Tuning a nanobody against ribosomal protein bL25

The target is bL25, a protein of the bacterial large ribosomal subunit: MSNFSLPAETRAKTGKGASRALRREGRVPVVVYGGNAEPVAAHVEEKELVRLLNTGNFFDGEVEIVVDGAAVKTVAKDVAVHPVTDRPEHVDFLRV

The starting nanobody is: QVQLVESGGGLVQPGGSLRLSCAASGSISRLKIVGWYRQAPGEQRESVASMYHGDITEYADSVKGRFTISRDNAKNTVALQMNSLKPEDTAVYYCHALRLRRGDIYDYWGQGTQVTVSS

Backbone model:
């Protein structure tokens, strides 16, 4: 069973451009939704996310998102990558 | 900017049915997540039903087996079929949508429609 932990920090939901600023700082915007609760916007360290993606099992197991010290069990649902650089632009997670 | 407009609320007797509808307007082409929330007076807003990726649904335990969420992608509408209504279902019902674009999150709420279940 694949079990990953990914530290995250909350952020305000924002409009166009805010996510690009985060990515320039080495952070990838994420959203956590489902579980009969409102979506939470956060961001994670790109280096750590890429490490997990490169395992080949990121989408097959549970990912524990640690949001400001509080753990939330999720499964990864989708990753958006830049069409030229293949760097992750966004990941969304479904609470389980 | 997307606007969500709910319809179908009203007064109904216990055991009755209502069908809520939510129409999206504006220039939005796709909604990633759609759902219904409700809020009774003096209570926190709670999730009622959600639909992800068109096929995956979640329901609050209190409405499972009685409520059904559905989506018409061609008309960009979302419906909530509410059967076997109880006085505890009395609330303002809100349509909710979430759009994800390159990491930016756009969160949309309707104005709400009142559902009252009373004899």
């Amino acid at each position: 069973m694949s079990n990953f932990s990914l530290p995250a920090e909350t952020r305000a939901k924002t409009g166009k451009g805010a996510s690009r600023a985060l990515r320039r700082e080495g952070r990838v915007p994420v959203v956590v939704y489902g579980g009969n609760a409102e979506p939470v916007a956060a961001h994670v360290e790109e280096k750590e996310l890429v490490r997990l993606l490169n395992t080949g099992n990121f989408f097959d197991g549970e990912v524990e998102i640690v949001v400001d010290g509080a753990a939330v069990k999720t499964v990864a649902k989708d990753v958006a990558v830049h069409p030229v650089t293949d760097r992750p632009e966004h990941v969304d997670f479904l609470r389980v | 900017q997307v606007q969500l407009v709910e319809s179908g609320g009203g007064l109904v007797q216990p055991g009755g049915s209502l069908r809520l509808s939510c129409a999206a307007s504006g220039s939005i082409s796709r909604l990633k997540i759609v759902g219904w929330y409700r809020q009774a007076p003096g209570e926190q807003r709670e999730s009622v039903a959600s639909m992800y990726h068109g096929d995956i649904t979640e329901y609050a335990d209190s409405v499972k087996g009685r409520f059904t969420i559905s989506r018409d992608n061609a008309k960009n509408t979302v419906a909530l079929q509410m059967n076997s209504l109880k006085p505890e279902d009395t609330a303002v019902y809100y349509c909710h949508a979430l759009r994800l674009r390159r990491g930016d999150i756009y969160d949309y709420w309707g104005q709400g429609t009142q559902v009252t279940v009373s004899s």

Numbering runs sequentially along each chain, not by an antibody scheme, and substitutions are always in the binder. All structures and binding changes here are computed rather than measured.

At the start, the binder's CDR1 pairs Lys32 with target Asp78 and Asp92, while Tyr52 in CDR2 lies against target Tyr33, Gly34 and Leu94. In CDR3, Leu100 and Ile105 meet target Val31, Gly103 and Asp104 hydrogen-bond around target Ser19, and Asp107 pairs with target Lys13. Each mutant is compared with the baseline, the best design so far.

In the model, does K32R/G103D/Y106K tighten or loosen the complex?

Result: It loosens it greatly, leaving no reliable pose. Binder Gly103 had made backbone hydrogen bonds to target Arg11 and Ser19. A side chain may crowd that spot, but the changes at Lys32 and Tyr106 could also be responsible.

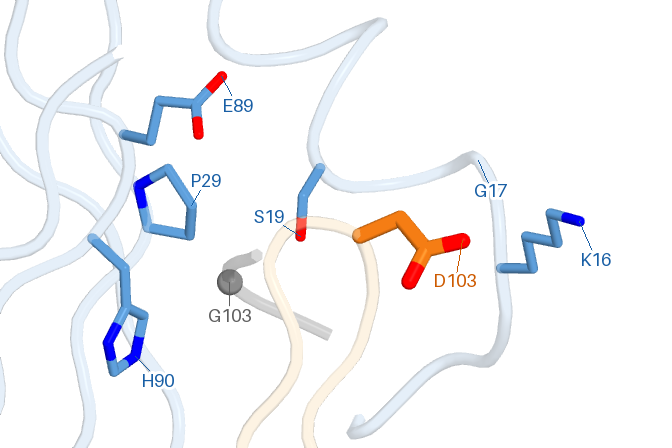
G103D laid onto the earlier pose near target Ser19, Pro29 and Glu89, with the old side chain gray, the new one orange and target residues blue. Each close-up shows one of several predicted models, with close polar atoms joined by dashes; some don't hold up in repeat predictions, and the text doesn't count them.

Is the target predicted to be held more firmly with I33E/L100I?

Result: Yes, more firmly, and this becomes the baseline. In the binder, Glu33 gives up isoleucine's contact with target Tyr33, while Ile100 keeps target Val31 and trades His90 for Tyr33 and Asp92. Binder His53 and Leu98 also reach that tyrosine. Better packing around the ring may explain the gain, though neither substitution is tested alone.

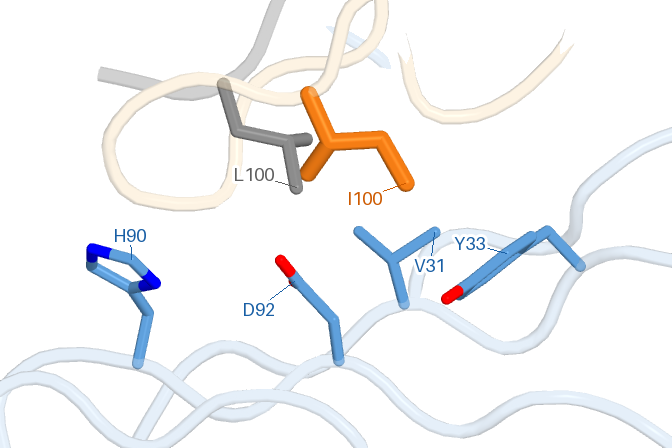
L100I with target Val31, Tyr33, His90 and Asp92.

Would you expect D104E to destabilise the complex?

Result: No, predicted stability stays about the same. Binder Asp104 now touches only target Thr14. The longer glutamate also reaches the backbone of target Gly15 and Lys16, yet these hydrogen bonds bring no clear benefit, and it is not kept.

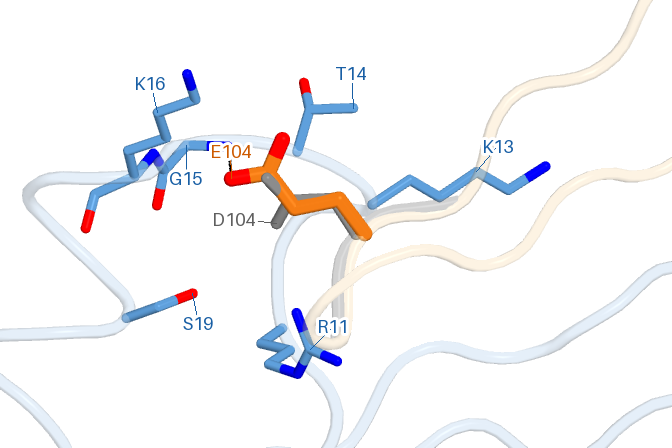
D104E with target Thr14, Gly15 and Lys16.

Does I56R/E58D/D104E tighten or loosen the modelled complex?

Result: It tightens it, and all three are carried forward. Binder Ile56 only grazed the target, whereas Arg56 rests against target Leu94 and hydrogen-bonds to the backbone of Arg95. Asp58 keeps a bond to target Gly35, and Glu104 reaches its loop as before. Since D104E alone was neutral, the CDR2 pair probably matters more.

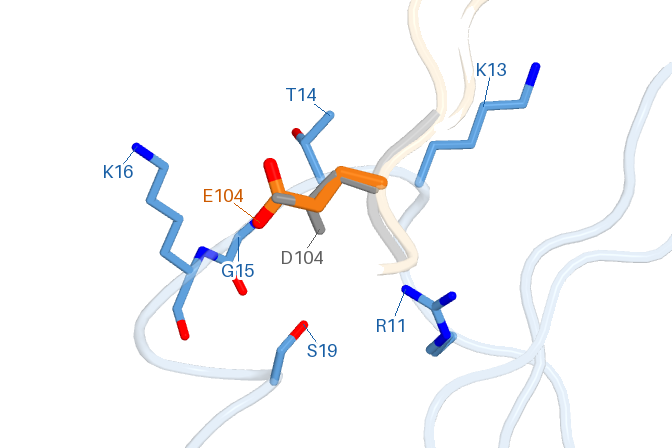
D104E with target Thr14, Gly15 and Lys16.

Does S50R/G103P/Y106V give a firmer predicted hold than the baseline?

Result: No, a far weaker one. Binder Arg50 gains backbone bonds around target Gly34 but brings its positive charge near target Arg95. Pro103 presses against target Lys16, Ser19 and Pro29, and Val106 loses target Thr14. Repulsion, crowding or lost packing could each contribute.

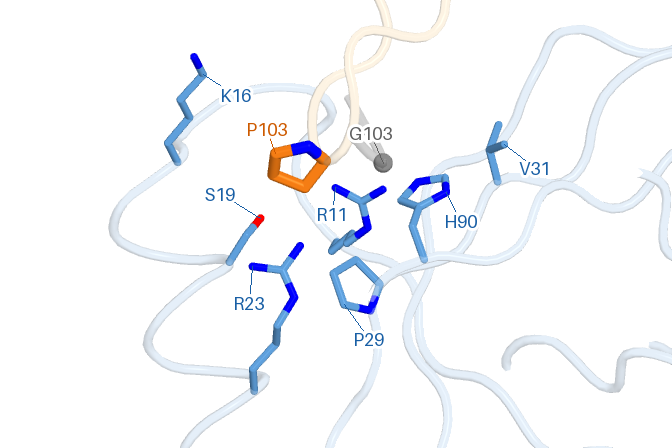
G103P with target Arg11, Lys16, Ser19 and Pro29.

Should E33P/R102S/Y106R destabilise the complex?

Result: Yes, severely in the model, which finds no dependable pose. Binder Glu33 and Arg102 had only skimmed the target, and Tyr106 rested on target Thr14. Such modest contacts hardly explain the loss, although proline might distort CDR1.

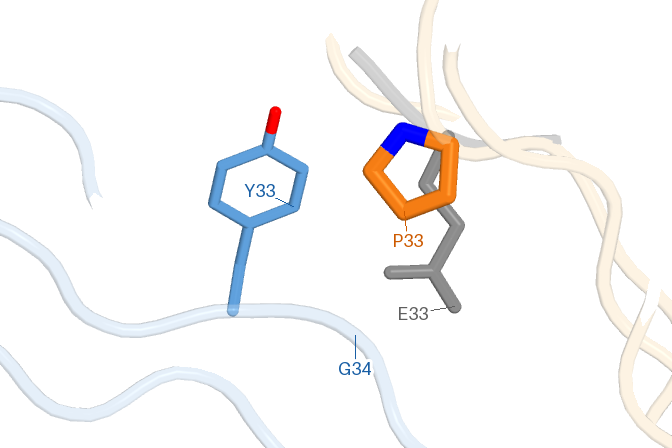
E33P laid onto the earlier pose beside target Tyr33 and Gly34.

Is the computed complex tighter or looser with Y59S/R102K/E104A?

Result: Neither, so the baseline stays. Binder residue 59 bonds to target Asn36 through its backbone, which serine can do equally well, and residue 102 remains marginal. Ala104 gives up the bonds to target Gly15 and Lys16, again suggesting that they are worth little here.

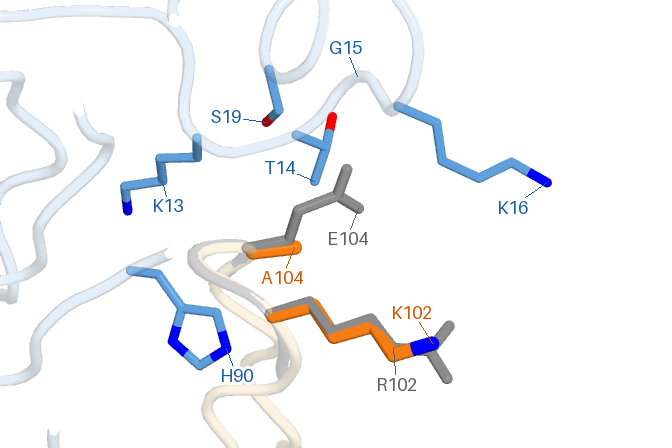
E104A and R102K with target Thr14, Gly15, Lys16 and His90.

Does E33A leave the target more firmly bound in the model?

Result: No, less firmly. Binder Glu33 only brushes target Tyr33 and Gly34, and alanine makes no lasting contact. Binder Tyr106 also slips off target Thr14. Direct contacts explain little, so glutamate may help indirectly.

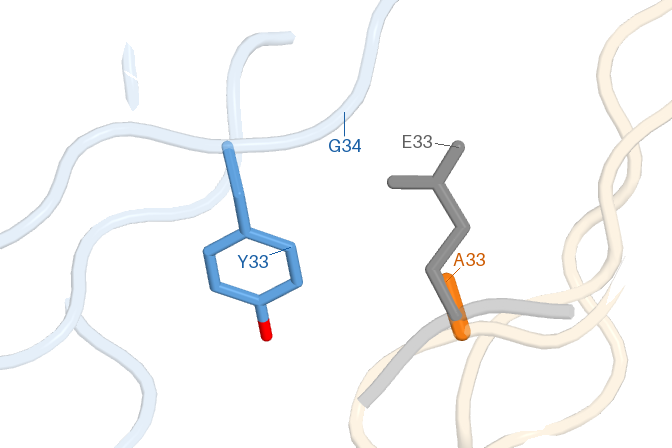
E33A with target Tyr33 and Gly34.

Would you expect D58G/G103K to destabilise the complex?

Result: Yes, the predicted loss is large, with no trustworthy pose. Gly58 removes the side chain that bonded to target Gly35, and Lys103 puts bulk and positive charge near target Arg11. Either could be costly.

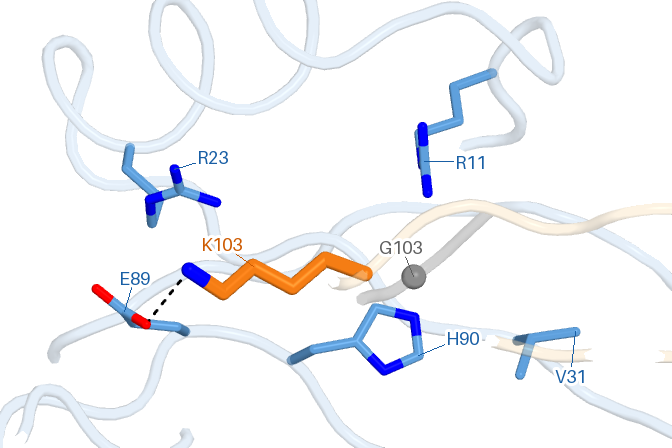
G103K with target Arg11, Arg23 and His90.

In the model, does E104D tighten or loosen the complex?

Result: Neither, and glutamate stays. The shorter aspartate retreats to target Thr14 alone, mirroring the earlier neutral swap.

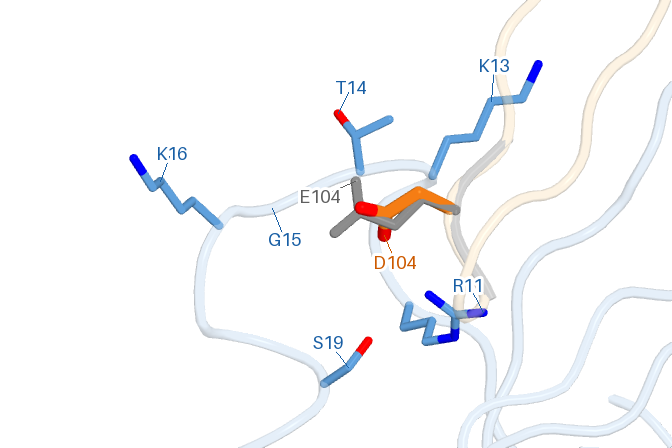
E104D with target Thr14, Gly15 and Lys16.

Is the target predicted to be bound more firmly with D107R?

Result: Yes, and this becomes the baseline. Reversing the charge swaps a salt bridge to target Lys13 for one to target Glu38, and arginine's long side chain also lies against target Pro39. Binder Glu104 now gains a salt bridge to target Arg11 and a hydrogen bond to Ser19, so part of the benefit may come from CDR3 resettling.

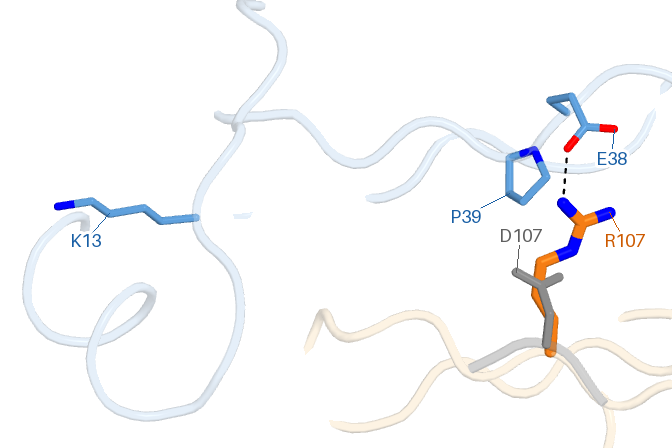
D107R with target Lys13, Glu38 and Pro39.

Is K32R/E104Q/I105V likely to destabilise the complex?

Result: Yes, the modelled complex is much less stable. Binder Arg32 keeps the salt bridges to target Asp78 and Asp92, but uncharged Gln104 loses target Arg11 and Ser19, and the smaller Val105 no longer reaches target Ala41. The CDR3 losses seem the likelier cause.

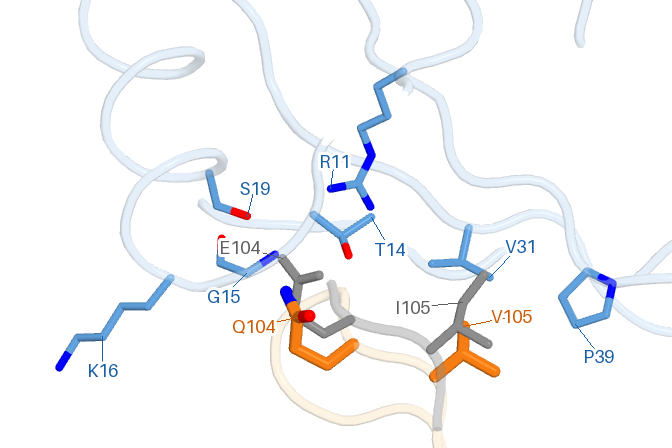
E104Q and I105V with target Arg11, Ser19, Val31 and Pro39.

Does E104K/R107K tighten or loosen the computed complex?

Result: It loosens it. Binder Lys107 preserves the contacts with target Glu38 and Pro39, while Lys104 keeps only target Thr14. Losing the acidic partner for target Arg11 is the more plausible cost.

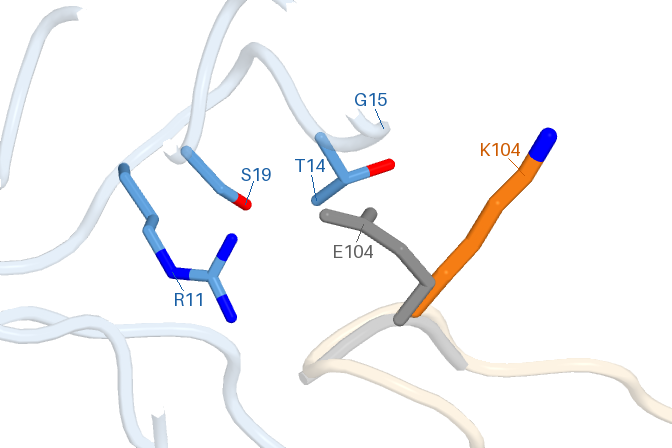
E104K with target Arg11, Thr14, Gly15 and Ser19.

Does R56L/D58R/E104L hold the target more firmly in the model?

Result: No, far less firmly. Binder Leu56 scarcely reaches target Leu94. Arg58 takes over the contacts with target Arg95 and Val96 but abandons Gly35, and Leu104 cannot make glutamate's polar bonds. Both loops appear to lose anchors.

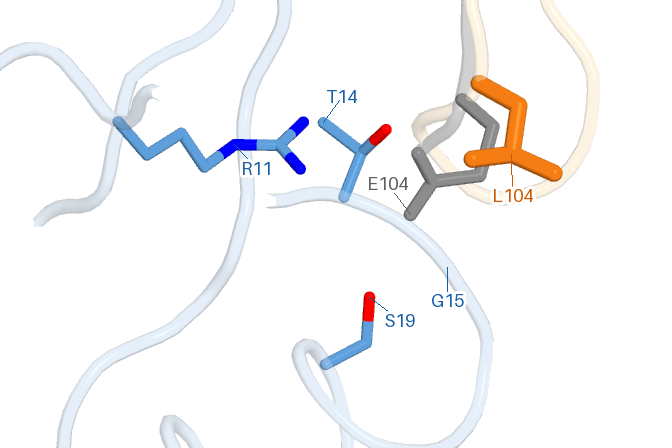
E104L with target Arg11, Thr14, Gly15 and Ser19.

Would you expect Y52W/I100V to destabilise the complex?

Result: Yes, by a large predicted margin. Binder Trp52 gains contact with target Tyr33 but, lacking the hydroxyl, loses the bond to target Gly35. The shorter Val100 no longer touches target Tyr33, and binder Ser47 lets go of target Asn36. The fit here seems sensitive to shape.

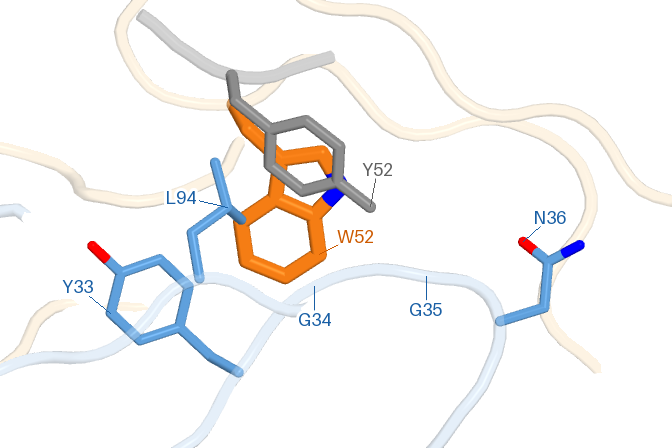
Y52W with target Tyr33, Gly34, Gly35 and Leu94.

Is the modelled complex tighter or looser with D58Y/E104R?

Result: Much looser. Binder Tyr58 lies against target Gly35 and Asn36 without aspartate's hydrogen bond, and nearby bonds from binder Ser47, Arg56 and Tyr59 disappear. Arg104 loses the link to target Arg11. Added bulk apparently cannot replace these polar contacts.

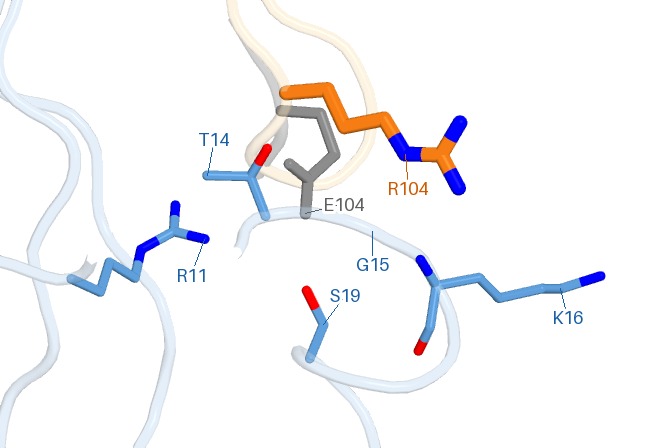
E104R with target Arg11, Thr14, Gly15 and Ser19.

The best design carries I33E/I56R/E58D/L100I/D104E/D107R and is predicted to bind far better than the start, with a confidently modelled interface: QVQLVESGGGLVQPGGSLRLSCAASGSISRLKEVGWYRQAPGEQRESVASMYHGDRTDYADSVKGRFTISRDNAKNTVALQMNSLKPEDTAVYYCHALRIRRGEIYRYWGQGTQVTVSS

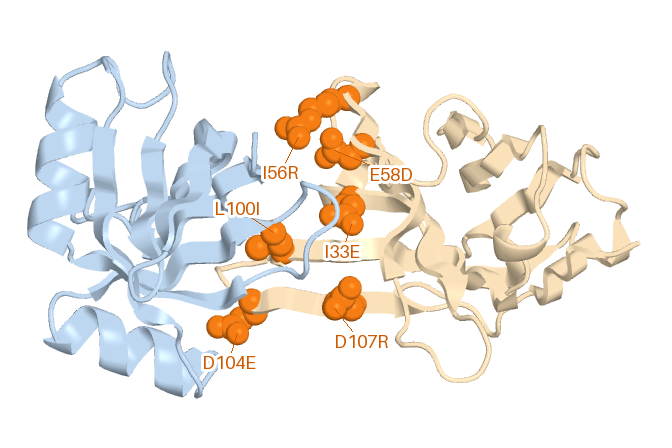
The final complex, with the target pale blue, the binder pale orange and the changed side chains as orange spheres.

What does this target want? The predictions favor hydrophobic binder residues, Leu98, Ile100 and Ile105, over target Val31, Tyr33, Pro39 and Ala41, surrounded by matched charges. Binder Lys32 meets target Asp78 and Asp92, and Arg107 meets Glu38. Glu104 meets target Arg11, and seems to matter only once Arg107 is present. In CDR2, the predictions favor Tyr52 and Asp58 bonding to the backbone of target Gly35, with Arg56 stretching along target Leu94 to Val96.

They argue against alanine in place of binder Glu33. Less certainly, because these changes came with others, they argue against replacing Gly103 or Tyr106, shrinking the isoleucines at 100 and 105, adding bulk at 50, 52 or 58, and removing the negative charge at 104 from the final design.